Side-chain replacements in a nanobody against a cupin domain-containing protein

The target is a cupin domain-containing protein from Actinomycetes: MSPPHAGLRAEVIEGTLPAGAAIAYDEPPVPGLEQHLWLLQGRLRLTVQGDTHDLEPGDSLRFRLRGPSRFDCPGPTPARYVLTLVLP

The starting nanobody, numbered sequentially along its chain, is: QVQLQESGGGLVQPGGSLRLSCAASGSTFIILYMGWYRQAPGKQREQVATIFLGGLIYYADSVKGRFTISRDNAKNTVYLQMNSLKPEDTAVYYCNALAKYDYEILGQSWGQGTQVTVSS

Computed backbone of the complex, before any changes:
């Protein structure tokens, strides 16, 4: 991960999701938002574009949001991840 | 957890201006992004303008050059200055935000909506 530079259109977020928790996103904050997710700890299930992706620590996933998405942390430990958001 | 309160909607003639406000309140949190969506009757809700914590801003093509989103960090408030309004801007405008407390993501929050009507 690097910080944003002049001329780059990205935001970096570090987040956690408690074990057993889920967050559903009705709409992306920007249509066609590009997301790069790197899972650092725990397990994470991402549902995007109708597909479900099960991630383990060290896994990454790149995707473009065009509709609803969902993050689930099945547990037993919290999921910790870094998410880079890139403007289209 | 984050509560959003919108204000500033109303009736205006074509070519006029309105300024919408959305204040975020609640316990201690960090706003990762805030923005505005709109929904006209019979249409799907569409993104209008979004401002991220790091200062990046994205506008829908239909409003570029006419609308300006800004943020007052001291008040956790975002504004949408809408100039050169057109009848097609008529819609309910919703504020949206994503926040976290410590590192835990709190999920999206939505305001109640404020009506903007552009009519002669």
């Amino acid at each position: 991960m690097s910080p944003p530079h002049a001329g780059l259109r990205a935001e970096v977020i570090e987040g956690t999701l408690p074990a057993g928790a889920a967050i559903a996103y009705d709409e992306p904050p920007v249509p066609g938002l590009e997301q790069h997710l790197w899972l650092l700890q725990g397990r994470l299930r991402l549902t995007v574009q109708g597909d479900t992706h099960d991630l383990e620590p060290g896994d990454s996933l790149r995707f473009r949001l065009r509709g609803p998405s969902r993050f689930d942390c099945p547990g037993p430990t919290p999921a910790r991840y870094v998410l880079t958001l890139v403007l289209p | 957890q984050v509560q959003l309160q919108e204000s500033g909607g109303g009736l205006v003639q074509p070519g006029g201006s309105l300024r919408l406000s959305c204040a975020a309140s609640g316990s201690t949190f960090i706003i990762l992004y805030m923005g505005w969506y709109r929904q006209a009757p019979g249409k799907q809700r569409e993104q209008v303008a979004t401002i991220f914590l790091g200062g990046l801003i994205y506008y829908a093509d239909s409003v570029k050059g006419r609308f300006t989103i800004s943020r007052d960090n001291a008040k956790n408030t975002v504004y949408l200055q809408m100039n050169s309004l057109k009848p097609e801007d008529t819609a309910v405008y919703y504020c949206n935000a994503l926040a976290k407390y410590d590192y835990e993501i709190l999920g999206q929050s939505w305001g109640q909506g404020t009506q903007v009507t552009v009519s002669s």

All structures and binding outcomes here are predictions drawn from modelled interfaces, not measurements.

The first candidate combines Phe52→Trp and Tyr58→Trp in the nanobody's CDR2 with Tyr103→Leu in CDR3. Phe52 sits among the target's Glu11, Pro29, Val30 and Leu85, and Tyr58 lies against target Val30, Leu87 and Pro88. Tyr103 rests on target Glu14 and pairs its backbone with that of Thr16. The predicted effect is strongly negative, and the nanobody can no longer be placed reliably. Two bulky indoles may crowd neighbouring parts of one surface, but no single replacement can be blamed.

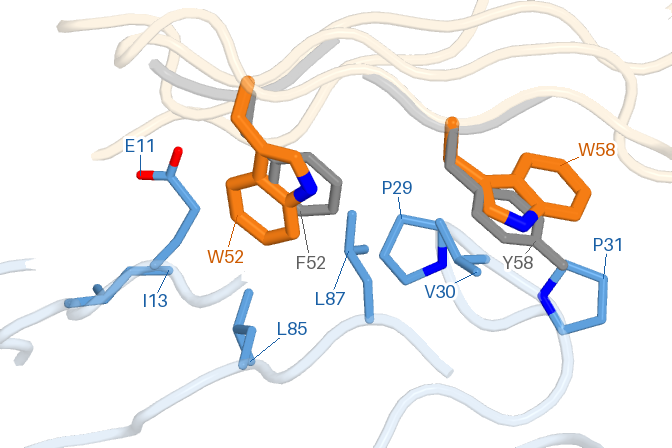
Phe52→Trp and Tyr58→Trp are laid onto the earlier pose, with old side chains gray, new ones orange, and target residues, including Glu11, Val30 and Leu87, blue. Dashes in these pictures mark polar contacts in a single prediction; a bond that most other predictions lack is treated as absent in the text.

Again from the starting sequence, the next candidate carries Tyr58→Ile and Tyr101→Arg. Tyr58 covers target Val30, Leu87 and Pro88, whereas Tyr101 in CDR3 has no lasting contact. The pair is predicted to strengthen binding and gives the new working design. Ile58 keeps target Val30 and Leu87, and Arg101 stays off the interface. Elsewhere, binder Thr50 gains packing on target Val30, and binder Trp110 on target Asp26. A compact hydrophobe may let the surfaces settle together, or arginine may complement this acidic site from a distance.

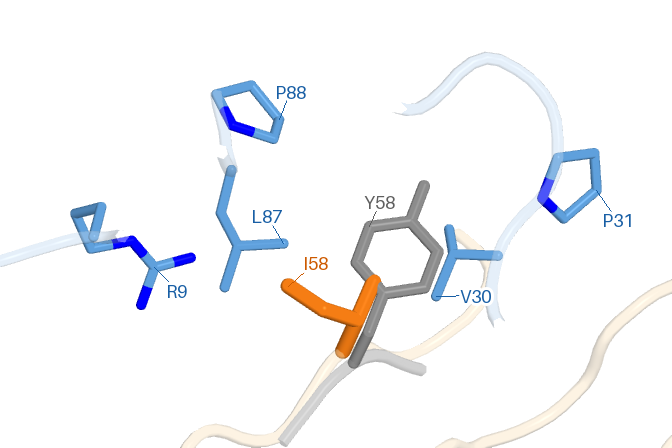
Tyr58→Ile is shown beside target Val30, Leu87 and Pro88.

Glu104→Ala trims a CDR3 side chain that lies against target Pro18. Predicted binding is essentially unchanged, so the working design keeps glutamate. Alanine gives up the proline contact and only grazes target Thr16, which suggests that this packing contributes little.

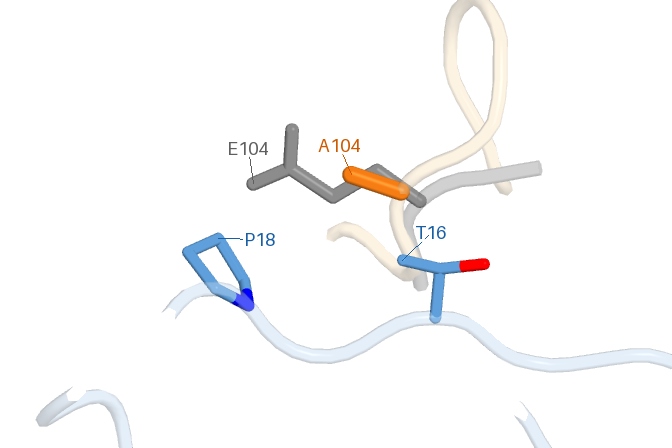
Glu104→Ala appears with target Thr16 and Pro18.

Gly54→His comes paired with Glu104→Val. Gly54 in CDR2 hydrogen-bonds through its backbone to target Glu11, while Glu104 touches target Pro18. The candidate scores about level with the working design and is not adopted. His54 retains the backbone bond and adds a side-chain bond and packing to target Glu11, and Val104 still meets target Pro18. The extra polar contact may only repay the cost of displacing water.

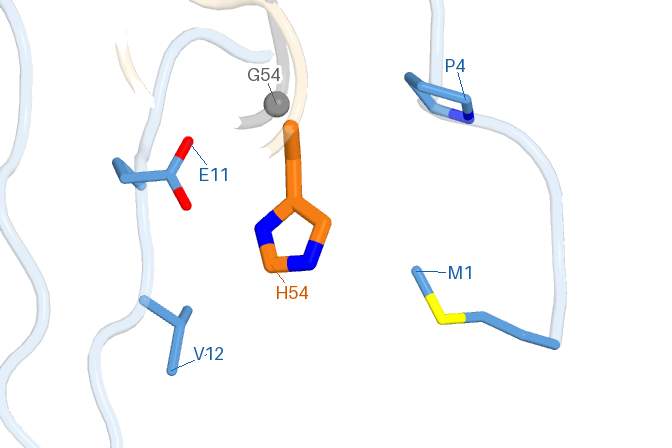
Gly54→His is drawn near target Glu11 and Val12.

Phe52→Lys, on its own, replaces the ring that contacts target Glu11, Pro29, Val30 and Leu85. It is expected to reduce affinity sharply. No dependable bound arrangement emerges. Lysine could in principle pair with the glutamate, but the rest of this patch is nonpolar, and burying a charge there in place of a ring is probably too costly.

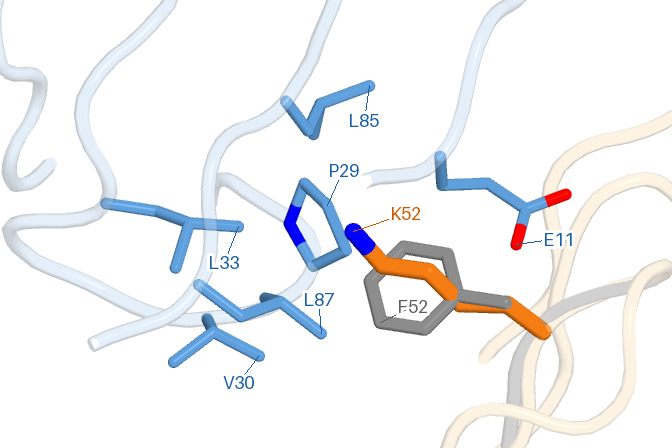
Phe52→Lys is superimposed on the earlier pose among target Glu11, Pro29, Val30 and Leu85.

Two histidines enter CDR3 with Tyr103→His and Gln108→His. Tyr103 contacts target Glu14 and Thr16, while Gln108 lies on target Tyr25 and hydrogen-bonds to the backbone of Asp26 and Glu27. This candidate scores far below the working design. Its position on the target is too uncertain to read contacts from, though a rigid imidazole plausibly cannot reproduce the bonds of the glutamine amide.

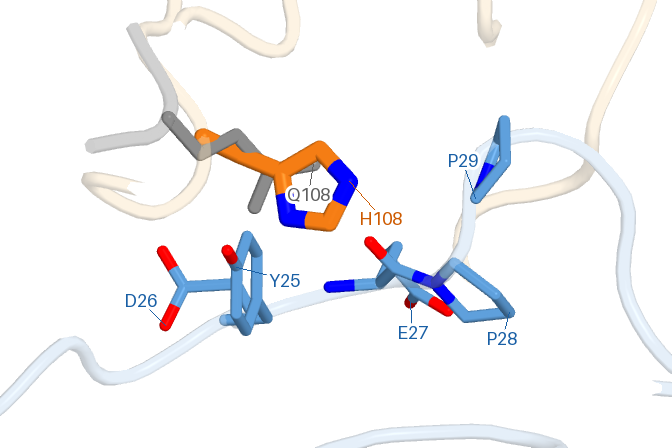
Gln108→His is overlaid on the earlier pose beside target Tyr25, Asp26 and Glu27.

Gln108→Arg changes only the glutamine that engages target Tyr25 and the adjoining loop backbone. The replacement is predicted to diminish binding greatly, and again the complex is poorly defined. Arginine is longer and its side chain cannot accept a hydrogen bond. Together with the histidine result, this suggests that the loop needs the amide's size and geometry, and that nearby acids do not make a positive charge suitable.

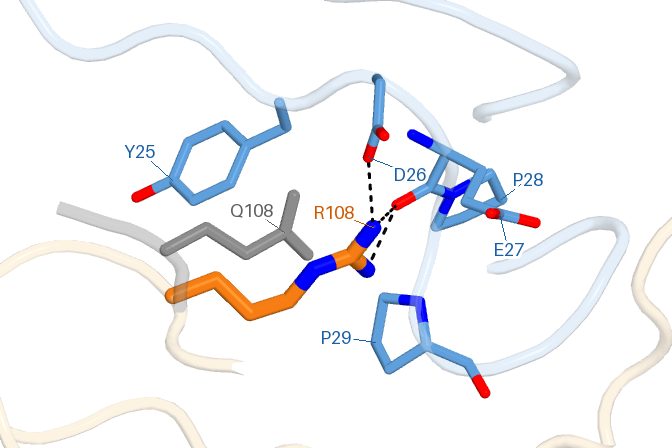
Gln108→Arg is shown along the target stretch from Tyr25 to Pro29.

In Lys100→Tyr, the outgoing CDR3 lysine only brushes target Glu14. The predicted effect is negative. Tyr100 hydrogen-bonds to the backbone of that glutamate, and binder Phe52 reaches target Leu87, but binder Ile105 loses its packing on target Gly15 and its backbone pairing with Thr16. Accommodating the ring seems to pull a neighbouring part of CDR3 away from the target strand.

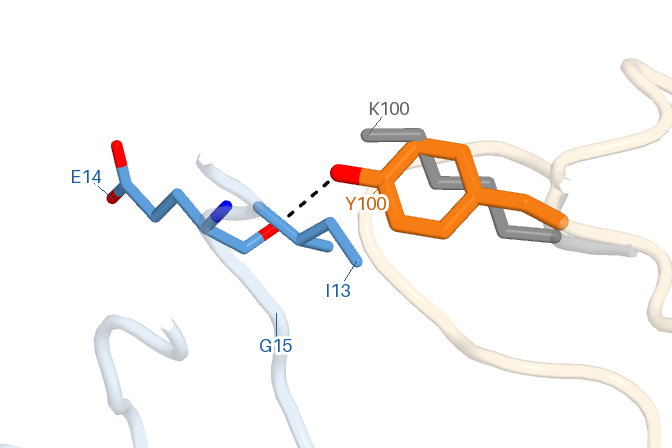
Lys100→Tyr appears next to target Ile13, Glu14 and Gly15.

The next candidate makes Thr50→Ser and Leu53→Arg in CDR2. Thr50 bonds to the backbone of target Pro29 and nestles against Pro29 and Val30, while Leu53 hardly reaches target Glu11. Together the replacements are predicted to weaken binding. Ser50 preserves the hydrogen bond but loses the packing, and Arg53 remains as marginal as the leucine. The missing threonine methyl is the likelier cause, although it is not tested alone.

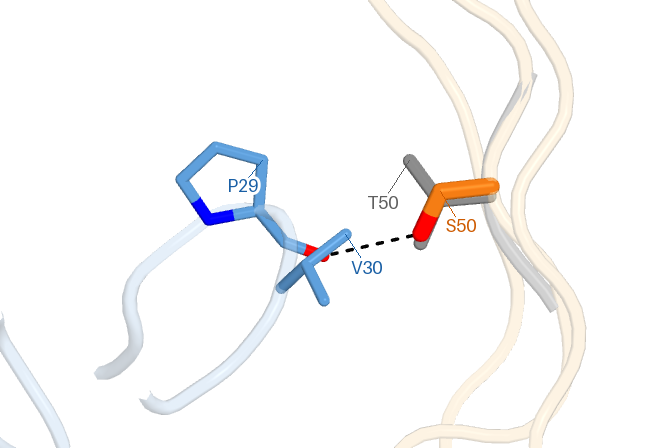
Thr50→Ser is drawn with target Pro29 and Val30.

Gly54→Val and Ile58→Thr alter the glycine bonded to target Glu11 and the isoleucine resting on target Val30 and Leu87. The result scores below the working design. Val54 touches target Glu11, but the backbone bond passes to binder Leu53. Thr58 keeps both neighbours. Binder Leu32 and Phe52 gain packing, while binder Thr50 and Trp110 lose theirs on target Val30 and Asp26, respectively. Valine may strain the turn, or a hydroxyl may sit poorly against the nonpolar patch.

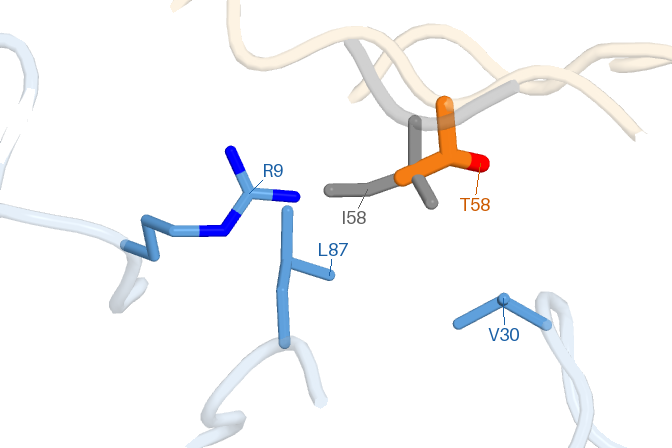
Ile58→Thr is shown near target Arg9, Val30 and Leu87.

Tyr33→Arg, Tyr103→Phe and Glu104→Asp arrive together. Tyr33 in CDR1 lies against target Pro29, Tyr103 meets target Glu14 and Thr16, and Glu104 touches target Pro18. The combination is expected to reduce affinity severely, and it yields no trustworthy model of the complex. Aromatic rings pack well on proline, so arginine at binder position 33 is a reasonable suspect, but the two milder replacements cannot be cleared.

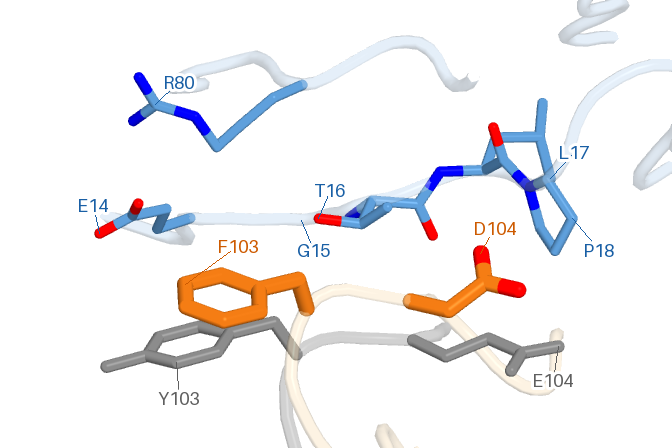
Tyr103→Phe and Glu104→Asp are placed on the earlier pose beside target Glu14, Thr16 and Pro18.

With Phe52→Met and Leu56→Ser, CDR2 exchanges the ring among target Glu11, Pro29, Val30 and Leu85 and a leucine that touches target Arg9 and Leu87. The predicted effect is roughly neutral, and the working design stands. Met52 contacts only target Glu11, which Ser56 also touches and hydrogen-bonds through both backbone and hydroxyl. Binder Tyr37 picks up target Pro31. The new polar bonds may offset the lost hydrophobic contact.

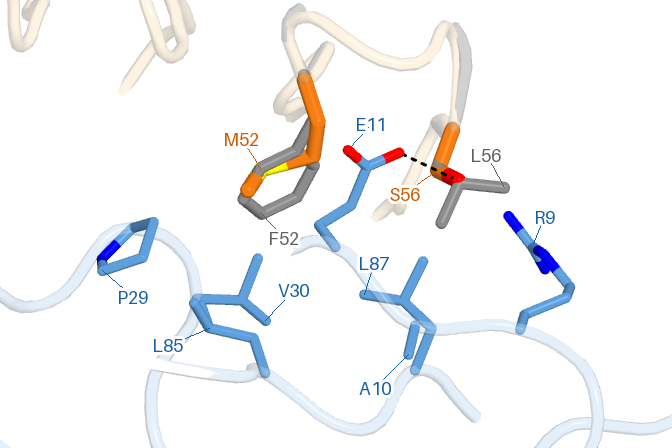
Leu56→Ser and Phe52→Met appear with target Arg9, Glu11, Val30 and Leu87.

Lys100→Gln revisits the lysine that skims target Glu14. This replacement is predicted to boost binding and joins the working design. Gln100 hydrogen-bonds to the backbone of target Glu14, and the backbone of binder Glu104 gains a bond to target Thr16. Tyrosine also reaches the glutamate's backbone, so the advantage is probably that a slim, flexible amide does so without disturbing the adjacent strand pairing.

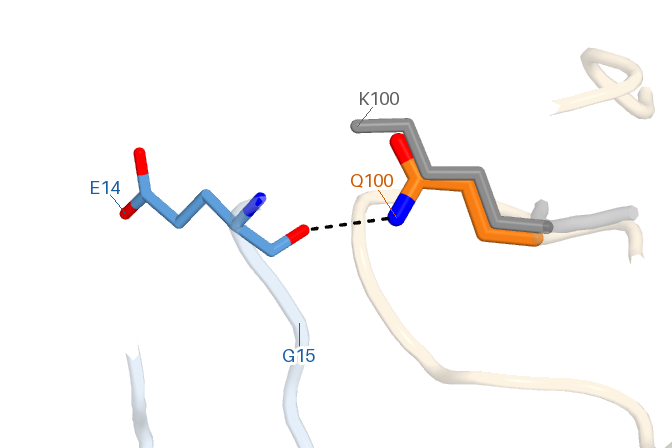
Lys100→Gln is drawn beside target Glu14 and Gly15.

Ile58→Leu is then combined with Tyr103→Trp. In the working design Ile58 contacts target Val30, Leu33 and Leu87, and Tyr103 lies on target Glu14 with its backbone bonded to Thr16. These replacements are predicted to diminish binding. Both new residues keep the old contacts, and Leu58 adds target Pro88, but binder Glu104 loses its backbone bond to target Thr16. That loss may matter; otherwise the contacts do not explain the result.

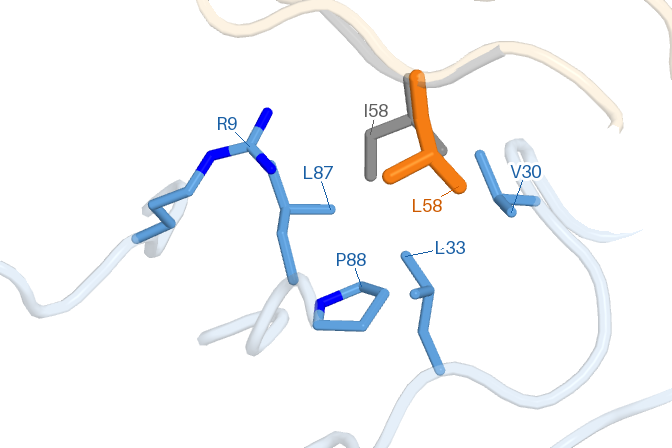
Ile58→Leu is shown among target Val30, Leu33, Leu87 and Pro88.

Another candidate brings together Leu53→Lys, Ile58→Tyr and Ile105→Met. Leu53 is at the fringe of target Glu11, and Ile58 meets target Val30, Leu33 and Leu87. Ile105 covers target Gly15 and pairs with the Thr16 backbone. The set is expected to enhance affinity, and all three enter the working design. Met105 keeps the isoleucine's contacts and extends to target Ile13, which binder Leu32 now also touches. The restored Tyr58 lies on target Val30 and Pro31, and Lys53 stays peripheral. Binder Arg45 loses packing on target Glu27, as do binder Gln47 and Thr50 on target Val30. Better coverage of the strand by flexible methionine may outweigh those losses, but the credit belongs to the set.

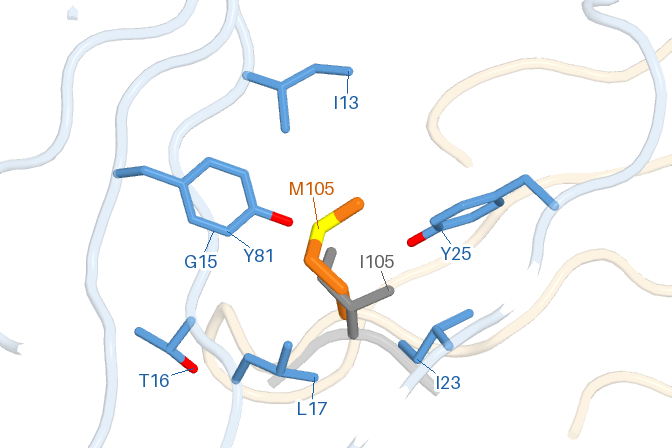
Ile105→Met appears with target Ile13, Gly15, Thr16 and Ile23.

Phe52→Thr, Lys53→Met and Leu98→Phe follow. Phe52 now spans target Glu11, Pro29, Val30, Leu85 and Leu87, Lys53 scarcely meets target Glu11, and Leu98 in CDR3 leans on target Tyr25. The predicted effect is negative. Thr52 touches and hydrogen-bonds to target Glu11 alone, and binder Leu56 loses its backbone bond to that residue. Met53 remains marginal. Phe98 adds target Pro28 and Pro29, and binder Tyr33, Thr50 and Trp110 gain packing, but these additions apparently cannot make up for vacating the hydrophobic patch.

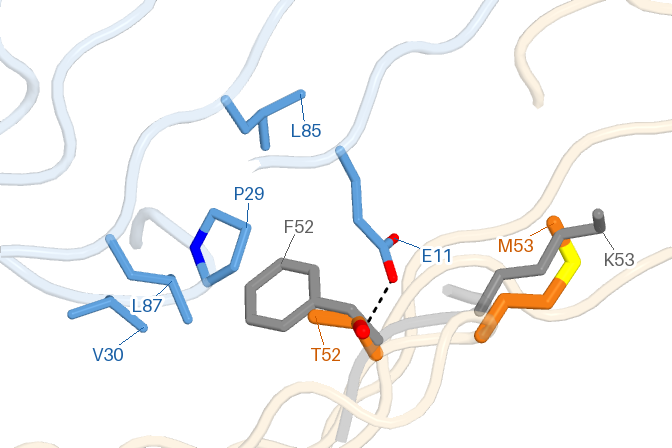
Phe52→Thr and Lys53→Met are drawn near target Glu11, Pro29, Val30 and Leu85.

Gly54→Asn, Leu98→Phe and Met105→Phe enlarge three binder residues. Gly54 bonds to target Glu11, Leu98 contacts target Tyr25, and Met105 runs along target Ile13, Gly15 and Thr16. The candidate scores below the working design. Asn54 adds hydrogen bonds to target Ala10 and Glu11, Phe98 adds target Ile23, and Phe105 spreads over the strand to target Ile23 and Tyr81. However, binder Leu56 loses its bond and packing with target Glu11, and binder Tyr103 comes off target Glu14. The larger side chains may win their contacts by displacing well-seated neighbours.

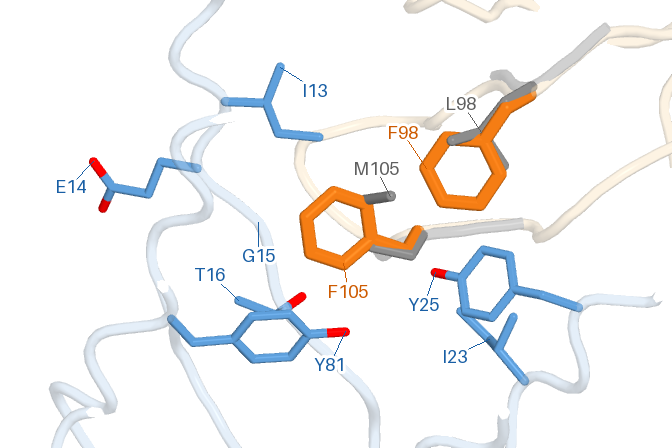
Met105→Phe and Leu98→Phe are shown with target Ile13, Ile23, Tyr25 and Tyr81.

The best design overall carries Leu53→Lys, Lys100→Gln, Tyr101→Arg and Ile105→Met, with position 58 back at tyrosine. It scores far above the starting nanobody, and its interface is modelled with confidence. Its sequence is: QVQLQESGGGLVQPGGSLRLSCAASGSTFIILYMGWYRQAPGKQREQVATIFKGGLIYYADSVKGRFTISRDNAKNTVYLQMNSLKPEDTAVYYCNALAQRDYEMLGQSWGQGTQVTVSS

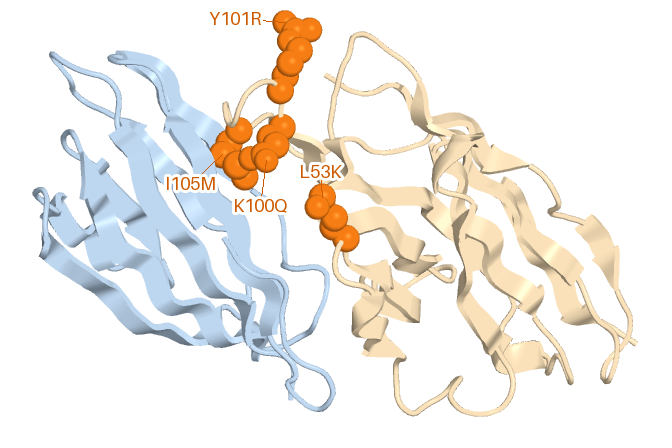
The whole final complex shows the target in pale blue and the binder in pale orange, with side chains that differ from the start as orange spheres.

The predictions favor a binder that covers the target's nonpolar patch at Pro29, Val30, Leu85 and Leu87 while hydrogen-bonding to exposed backbone nearby. On the binder, that means phenylalanine at 52, supported by Tyr33, Thr50, Leu56 and either tyrosine or isoleucine at 58, with glycine sufficient at 54 to bond to target Glu11. Binder Gln108, Leu98 and the framework residues Tyr37, Gln47 and Trp110 hold the target stretch from Tyr25 to Pro31, and binder Arg45 forms a salt bridge with target Glu27.

Along the target strand from Ile13 to Thr16, the predictions favor a slender amide at binder position 100, methionine or isoleucine at 105, and intact backbone pairing from 103 and 105. The side chain at binder 104 appears tolerant, and 53 and 101 make little direct contact. Binder Tyr103 is safest kept, since every candidate replacing it scores lower, although none changes it alone. The clearest things to avoid are lysine at 52 and arginine at 108, despite the acidic target residues close by, followed by added aromatic bulk that gains contacts at the expense of existing backbone hydrogen bonds.